The target is the DUF4065 domain-containing protein of Ferruginivarius sediminum.

Target sequence: MTNVSSREGVVPTAKAIANFFIEKARDDGIVVDQLKLQKLIFYAHAWHLAYELGPLFPDDIEAWPHGPVIRDVYVEFADNGRLPISRLASDFDGTKPSTGNAPGRTQQLLNAVWSRYKGYTGIQLSNATHGEGEPWSQIQRAYGSLERKPRIPNELIERTFRRKLESAS

Starting nanobody, numbered sequentially along the chain: QVQLVESGGGLVRTGGSLRLSCAASGSNIRVNIRKWYRQAPGLQREWIATIFPDGATNYASSVEGRFTGSRENEETVYLYLNNLEPEDTAVYYCEVLIFSEFAKYWGQGTQVTVSS

A model of the two together, with the target as the first chain:
Amino acid sequence: MTNVSSREGVVPTAKAIANFFIEKARDDGIVVDQLKLQKLIFYAHAWHLAYELGPLFPDDIEAWPHGPVIRDVYVEFADNGRLPISRLASDFDGTKPSTGNAPGRTQQLLNAVWSRYKGYTGIQLSNATHGEGEPWSQIQRAYGSLERKPRIPNELIERTFRRKLESAS
Amino acid sequence: QVQLVESGGGLVRTGGSLRLSCAASGSNIRVNIRKWYRQAPGLQREWIATIFPDGATNYASSVEGRFTGSRENEETVYLYLNNLEPEDTAVYYCEVLIFSEFAKYWGQGTQVTVSS
């Protein structure tokens, strides 16, 4: 008579990942603005792919002038401008999406990503996404202009970040 | 510094079984993914199994049902090789991917030889 699926793992949305980082930042007393938040979400997704865990979220990642952007998260916090983010993102129905139902290994990866990147500013992270050979840079080179905010394919992100694992010692 | 040591390889007859071990040592290995690969002479390295931090496993179709991976703890994983056939002859390699390091490391491999 139970109608609860034991296999109903929830693939988080990008807003859920945003909320994970907003809560971590609050707990650690670290300021996060939209630029930093977007890059944290991007790196979480990229490493999740590189670790062969699959896409972290289903949302598209677009190439904007300041680096990779997830549009739903951008729209959620657009009225914040450059100010620190102090509130959680909301779903359509007003609830606050979370990562609590994500697989344990996904939660462990998110913790590792926070630990690695929490000490960098949004500008530092943005600059890192513009590095030679980075997924954003490859799209920028291929299109010549980012006016149309082209999608950055998961396959490109995964291949690039797997290569980073190969060069580590 | 992280080090990996594979062990448990050897010579076995067709239909036999072996247990391979992969022991990781070093700092910062608490959360990791282990992978098993094998490389037969003259062939490219072939992925055969992944063991996630929580103990969940994935297998290549060529070994599914015959090989079983398990995690004892953060340091040690096993690969149980059952119903071995001559085409399973290879050097078996272990790889560790350490979440906090964003890096992976390889062992030196252990030889498995299956005689007919």

All structures here are computed, so every effect on binding is a prediction, not a measurement.

## Step 1: Leu97 and Ala103

The edits are p.Leu97Phe + p.Ala103Gly, in the binder's CDR3. Leu97 packs against target Tyr51 and Leu165, while Ala103 grazes Leu165 and Ala168. Predicted binding drops sharply from the starting design, which remains the current lead. Phe97 keeps the same partners, so the contacts do not explain the drop; glycine may loosen the loop.

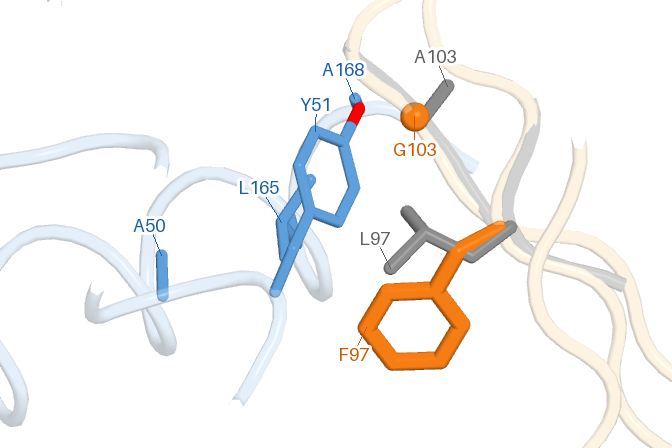
p.Leu97Phe + p.Ala103Gly near target Tyr51, Leu165 and Ala168, with old side chains gray, new ones orange and target residues blue. Dashes in these pictures mark polar contacts in a single prediction; a bond that most other predictions lack is treated as absent in the text.

## Step 2: Val31 and Asp54

Next comes p.Val31Asn + p.Asp54Pro. Val31 in CDR1 rests on target Gln108, and Asp54 in CDR2 forms a salt bridge with target Arg105. The pair is a predicted setback for binding. Asn31 adds a hydrogen bond to Gln108, but Pro54 makes no lasting contact, and the lost charge pair is a plausible cost.

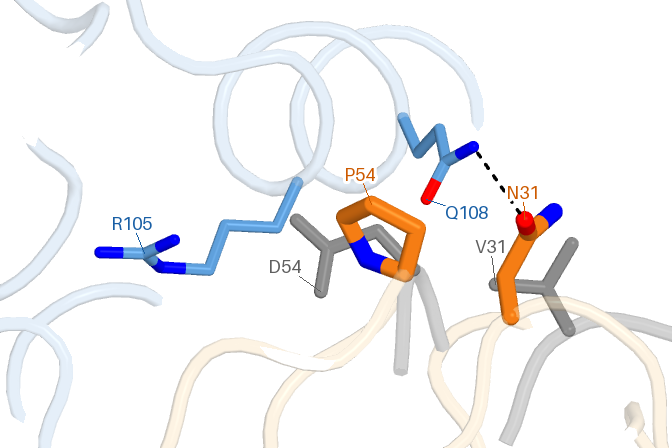
p.Val31Asn + p.Asp54Pro beside target Arg105 and Gln108.

## Step 3: Asn32 and Leu97

In p.Asn32Ser + p.Leu97Trp, Asn32 has no regular target partner, while Leu97 lies against target Tyr51 and Leu165. Against the current lead, modelled binding is stronger, and both edits carry forward. Trp97 keeps those partners and also reaches target Glu52 and Arg162. Ser32 stays off the interface, so the broad indole ring is the likelier contributor, though it is not tested alone.

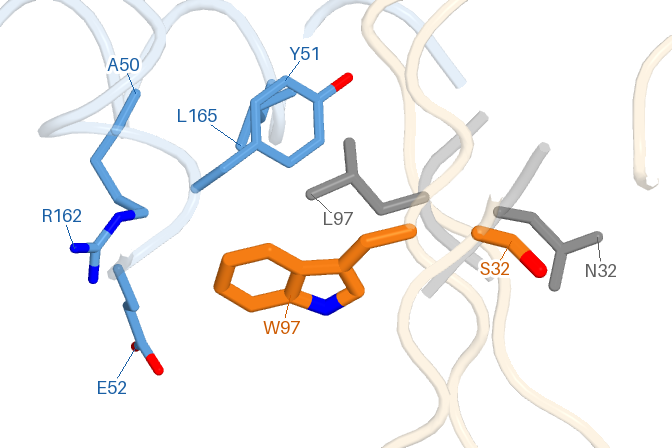
p.Asn32Ser + p.Leu97Trp, with target Tyr51, Glu52, Arg162 and Leu165.

## Step 4: Lys104

The edit p.Lys104Ala removes a CDR3 side chain that packs and forms a salt bridge with target Glu166. The variant is expected to fall short of the current lead. Ala104 makes backbone hydrogen bonds with target Leu165 and Ser169, but binder Glu95 now sits close to Glu166. Lysine probably offsets the repulsion between these two acids.

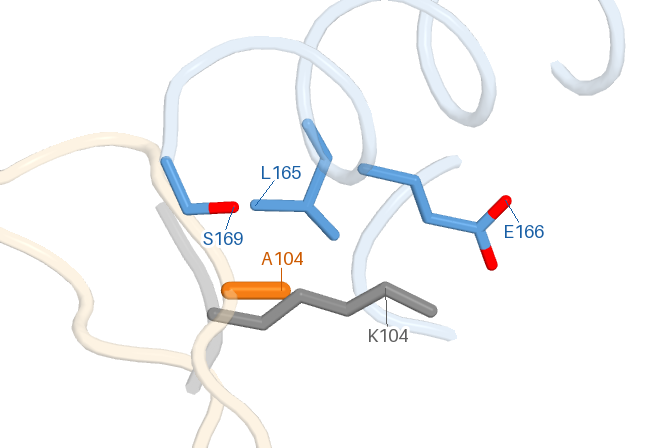
p.Lys104Ala beside target Leu165, Glu166 and Ser169.

## Step 5: Phe52 and Phe102

This step makes p.Phe52Tyr + p.Phe102Ile. Phe52 in CDR2 touches target Leu53 and Arg105; Phe102 in CDR3 nestles among target Trp47, Ala112, Val113 and Arg116. Next to the current lead, the variant is predicted to bind worse. Tyr52 keeps its partners, whereas Ile102 loses Ala112 and Val113, suggesting an underfilled pocket.

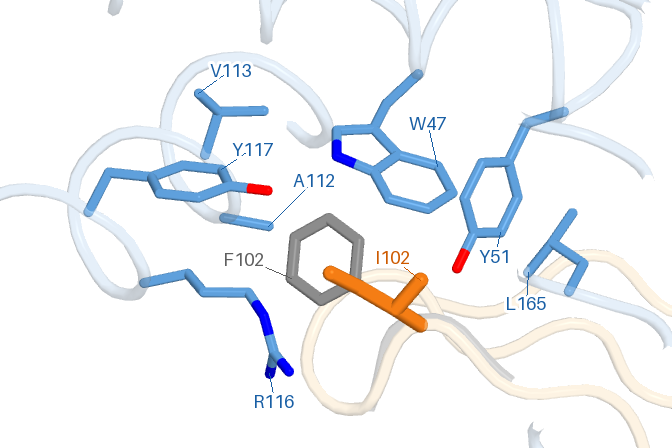
p.Phe102Ile among target Trp47, Ala112, Val113 and Arg116.

## Step 6: Phe52

Here p.Phe52Tyr stands alone, adding a hydroxyl to the ring that meets target Leu53 and Arg105. Predicted binding rises, making this the current lead. The contacts are unchanged and do not explain the gain, though a more polar ring may suit the neighboring arginine. The result points to Ile102 as the liability in step 5.

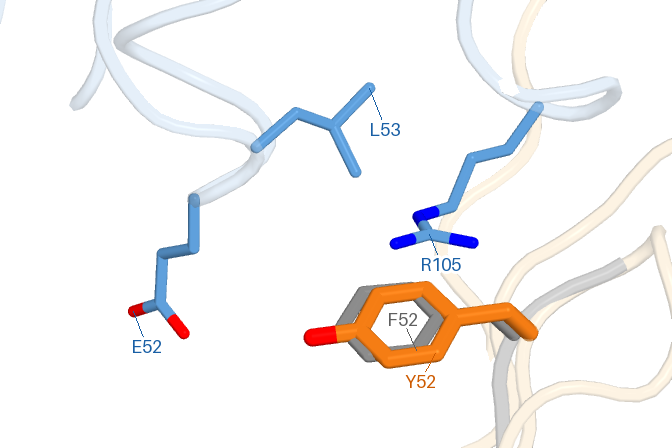
p.Phe52Tyr beside target Glu52, Leu53 and Arg105.

## Step 7: Val31 and Glu101

The pair p.Val31Ala + p.Glu101Leu alters Val31, which touches target Gln108, and CDR3's Glu101, which has no consistent target contact. It is a predicted improvement, and both edits join the current lead. Ala31 still meets Gln108, and Leu101 finds no partner. The contacts offer no explanation, and neither edit can be credited separately.

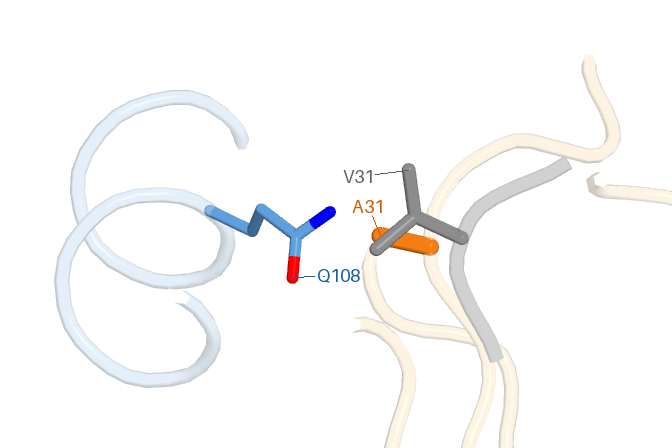
p.Val31Ala next to target Gln108.

## Step 8: Phe99

The edit p.Phe99Val replaces a CDR3 ring lying against target Tyr51, Gln108 and Leu109. Modelled binding is far weaker than the current lead's. Val99 no longer reaches Gln108, and binder Pro53 and Asp54 lose contacts around target Gly104 and Arg105. The ring may both cover this patch and help seat CDR2.

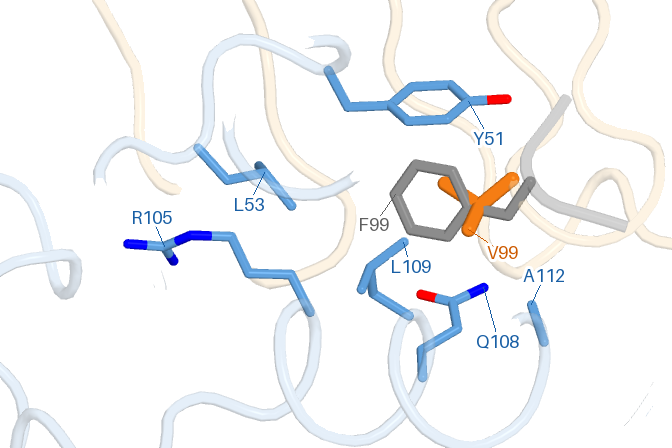
p.Phe99Val among target Tyr51, Arg105, Gln108 and Leu109.

## Step 9: Ile33 and Phe102

With p.Ile33Ser + p.Phe102Thr, the changes fall on CDR1's Ile33, which contacts target Tyr51, and on Phe102, in the pocket by target Trp47. The variant is expected to fall far short of the current lead. No reliable binding arrangement emerges. Small polar side chains probably give up too much hydrophobic packing, although the two effects cannot be separated.

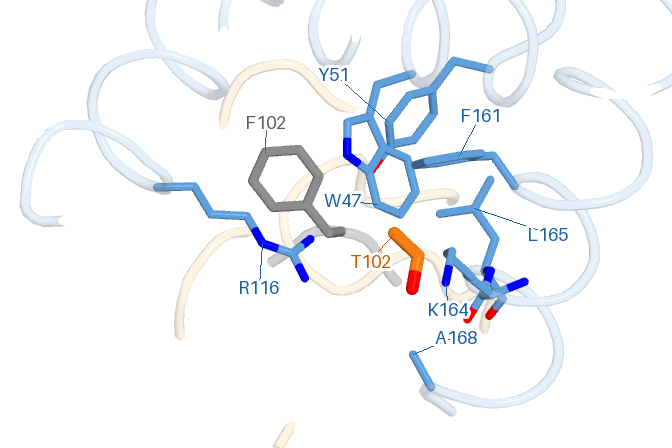
p.Phe102Thr, with the variant overlaid on the earlier design's pose, near target Trp47, Tyr51 and Arg116.

## Step 10: Ile98 and Phe102

The edits are p.Ile98Leu + p.Phe102His. Ile98 hydrogen-bonds through its backbone to target Tyr51, and Phe102 reaches target Ala112 and Val113 between Trp47 and Arg116. The variant is predicted to bind much worse than the current lead. Leu98 preserves the backbone bond, but the binder shifts. His102 hydrogen-bonds to Tyr51 and Arg116 while losing Ala112 and Val113, so polar bonds seem a poor exchange for that packing.

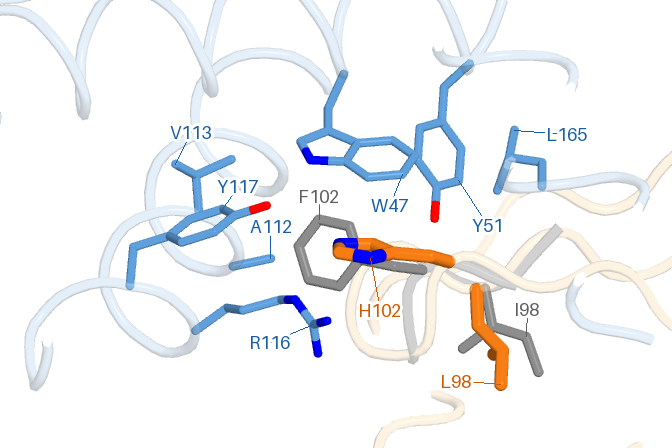
p.Ile98Leu + p.Phe102His, with target Trp47, Tyr51, Val113 and Arg116.

## Step 11: Phe102 and Ala103

Now p.Phe102Tyr + p.Ala103Phe enlarges two neighbors: Phe102, in its pocket by target Trp47, and Ala103, against target Ala168. Predicted binding goes down steeply. Tyr102 hydrogen-bonds to the backbone of target Ala112 and touches Tyr51, but loses its packing with Ala112 and Val113. The hydroxyl may displace the ring, or Phe103 may add unhelpful bulk, since it still meets only Ala168.

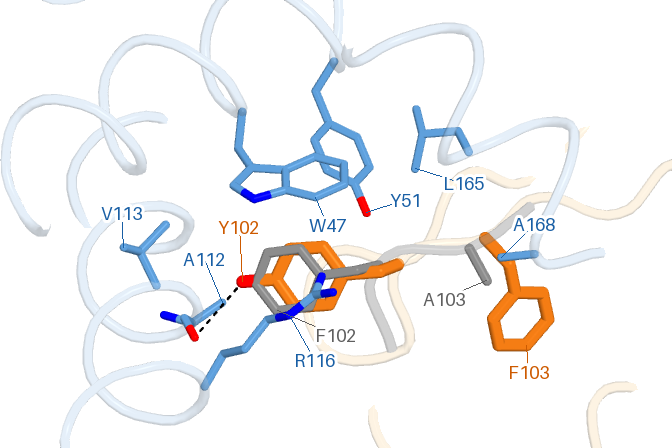
p.Phe102Tyr + p.Ala103Phe near target Trp47, Ala112, Val113 and Ala168.

## Step 12: Ile33 and Phe102

In p.Ile33Tyr + p.Phe102Tyr, tyrosine replaces both the isoleucine against target Tyr51 and the phenylalanine beside target Val113. This is a large predicted setback. The model cannot place the binder with confidence, so no new contacts can be described. Crowding at either site is possible.

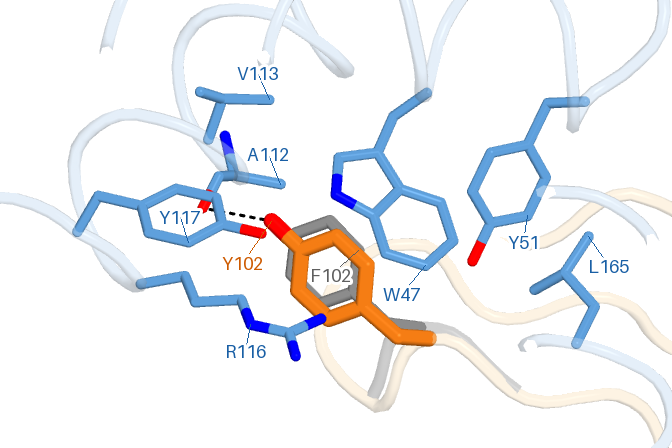
p.Phe102Tyr with target Trp47, Ala112, Val113 and Arg116.

## Step 13: Tyr52 and Trp97

The pair p.Tyr52Lys + p.Trp97Tyr changes the ring on target Leu53 and Arg105 and the ring spanning target Tyr51, Glu52, Arg162 and Leu165. Against the current lead, computed binding is far weaker. Again the binder's placement is uncertain. Lysine could repel Arg105, and tyrosine offers less surface than tryptophan, but both explanations are tentative.

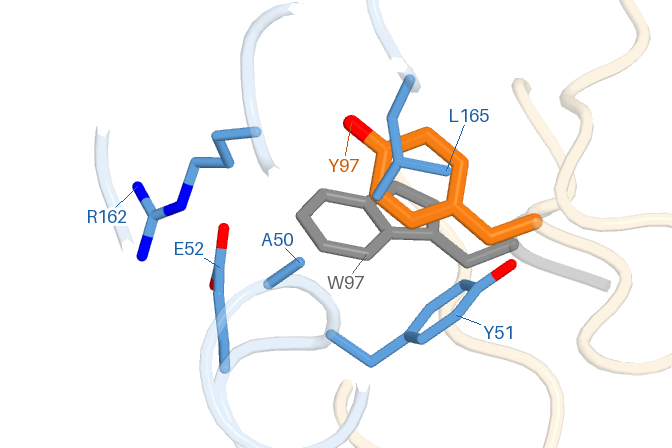
p.Trp97Tyr with target Tyr51, Glu52, Arg162 and Leu165.

## Step 14: Phe99 and Lys104

This step introduces p.Phe99Leu + p.Lys104Tyr. Phe99 covers target Tyr51, Gln108 and Leu109; Lys104 lies against target Glu166 and makes a backbone hydrogen bond to Ser169. The variant is expected to trail the current lead by a wide margin. Leu99 retains its partners and Tyr104 adds packing with Leu165 and Ser169, so lost contacts are not the explanation. The flat ring at 99, the charge at 104, or both may matter.

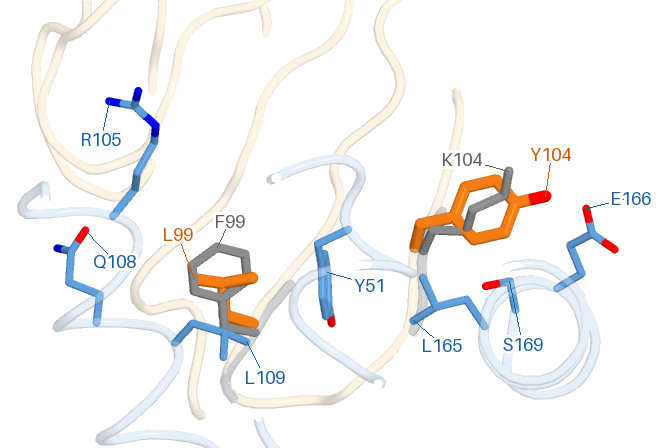
p.Phe99Leu + p.Lys104Tyr near target Tyr51, Gln108, Leu109 and Glu166.

## Step 15: Ala56 and Lys104

The edits p.Ala56Val + p.Lys104Ala affect CDR2's Ala56, which only brushes target Arg105, and the lysine beside target Glu166. The variant is predicted to bind worse than the current lead. Val56 remains peripheral, while Ala104 trades Glu166 and Ser169 for Leu165. Binder Pro53 and Asp54 lose the same contacts that they do in step 4, again suggesting that the lysine helps position the binder.

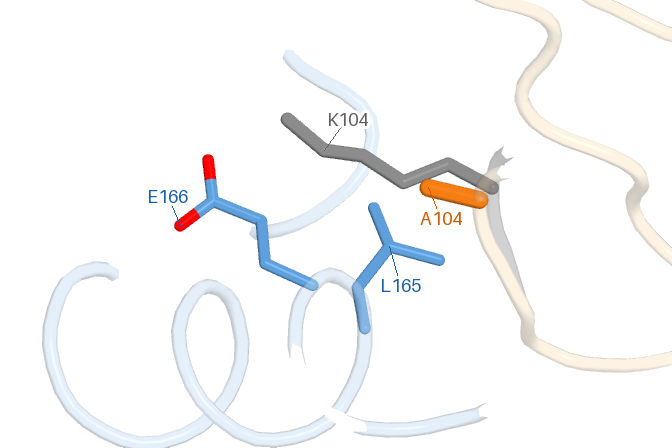
p.Lys104Ala beside target Leu165 and Glu166.

## Step 16: Phe102

On its own, p.Phe102Ile swaps the ring among target Trp47, Ala112, Val113 and Arg116 for a branched chain. Predicted binding falls far below the current lead's. Ile102 keeps only Trp47 and Arg116, and binder Trp97 loses target Arg162. This isolated edit suggests that hydrophobicity is not enough: the pocket also needs phenylalanine's shape and reach.

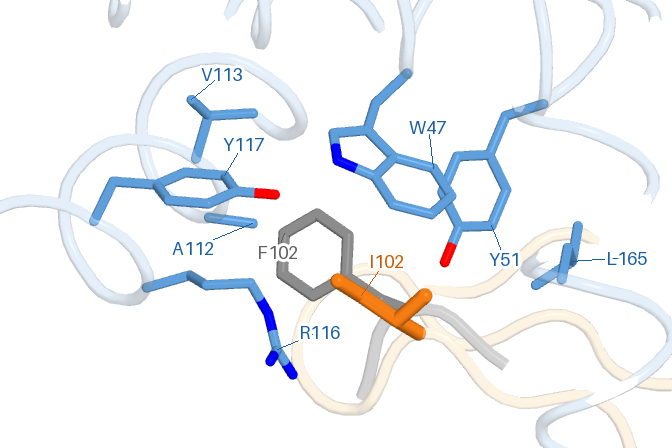
p.Phe102Ile among target Trp47, Ala112, Val113 and Arg116.

## The resulting design

The best design overall comes from step 7 and carries p.Val31Ala + p.Asn32Ser + p.Phe52Tyr + p.Leu97Trp + p.Glu101Leu. It is predicted to bind far better than the starting nanobody, with a confidently modelled interface.

Final sequence: QVQLVESGGGLVRTGGSLRLSCAASGSNIRASIRKWYRQAPGLQREWIATIYPDGATNYASSVEGRFTGSRENEETVYLYLNNLEPEDTAVYYCEVWIFSLFAKYWGQGTQVTVSS

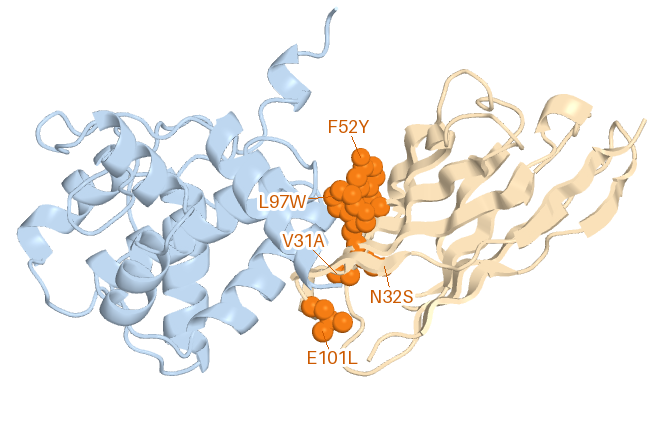
The whole final complex, with the target pale blue, the binder pale orange and side chains that differ from the start as orange spheres.

## What this target wants

The predictions favor an aromatic CDR3 against the target's helices. Binder Phe102 fills the pocket of Trp47, Ala112, Val113 and Arg116, and Phe99 covers Tyr51, Gln108 and Leu109; single substitutions support both. Trp97 appears useful for extending from Tyr51 and Leu165 to Arg162, though it is only changed in paired edits.

Around this core, the models favor binder Tyr52 against target Leu53 and Arg105, and a positive Lys104 near target Glu166. The best design also keeps binder Ile33 on target Tyr51, and salt bridges from binder Lys35 to target Glu52 and binder Asp54 to target Arg105, none tested in isolation.

The predictions argue against smaller aliphatic side chains at binder position 99, aliphatic or polar replacements at 102, and removing the charge at 104. Extra hydrogen bonds do not appear to compensate for lost packing or charge pairing here.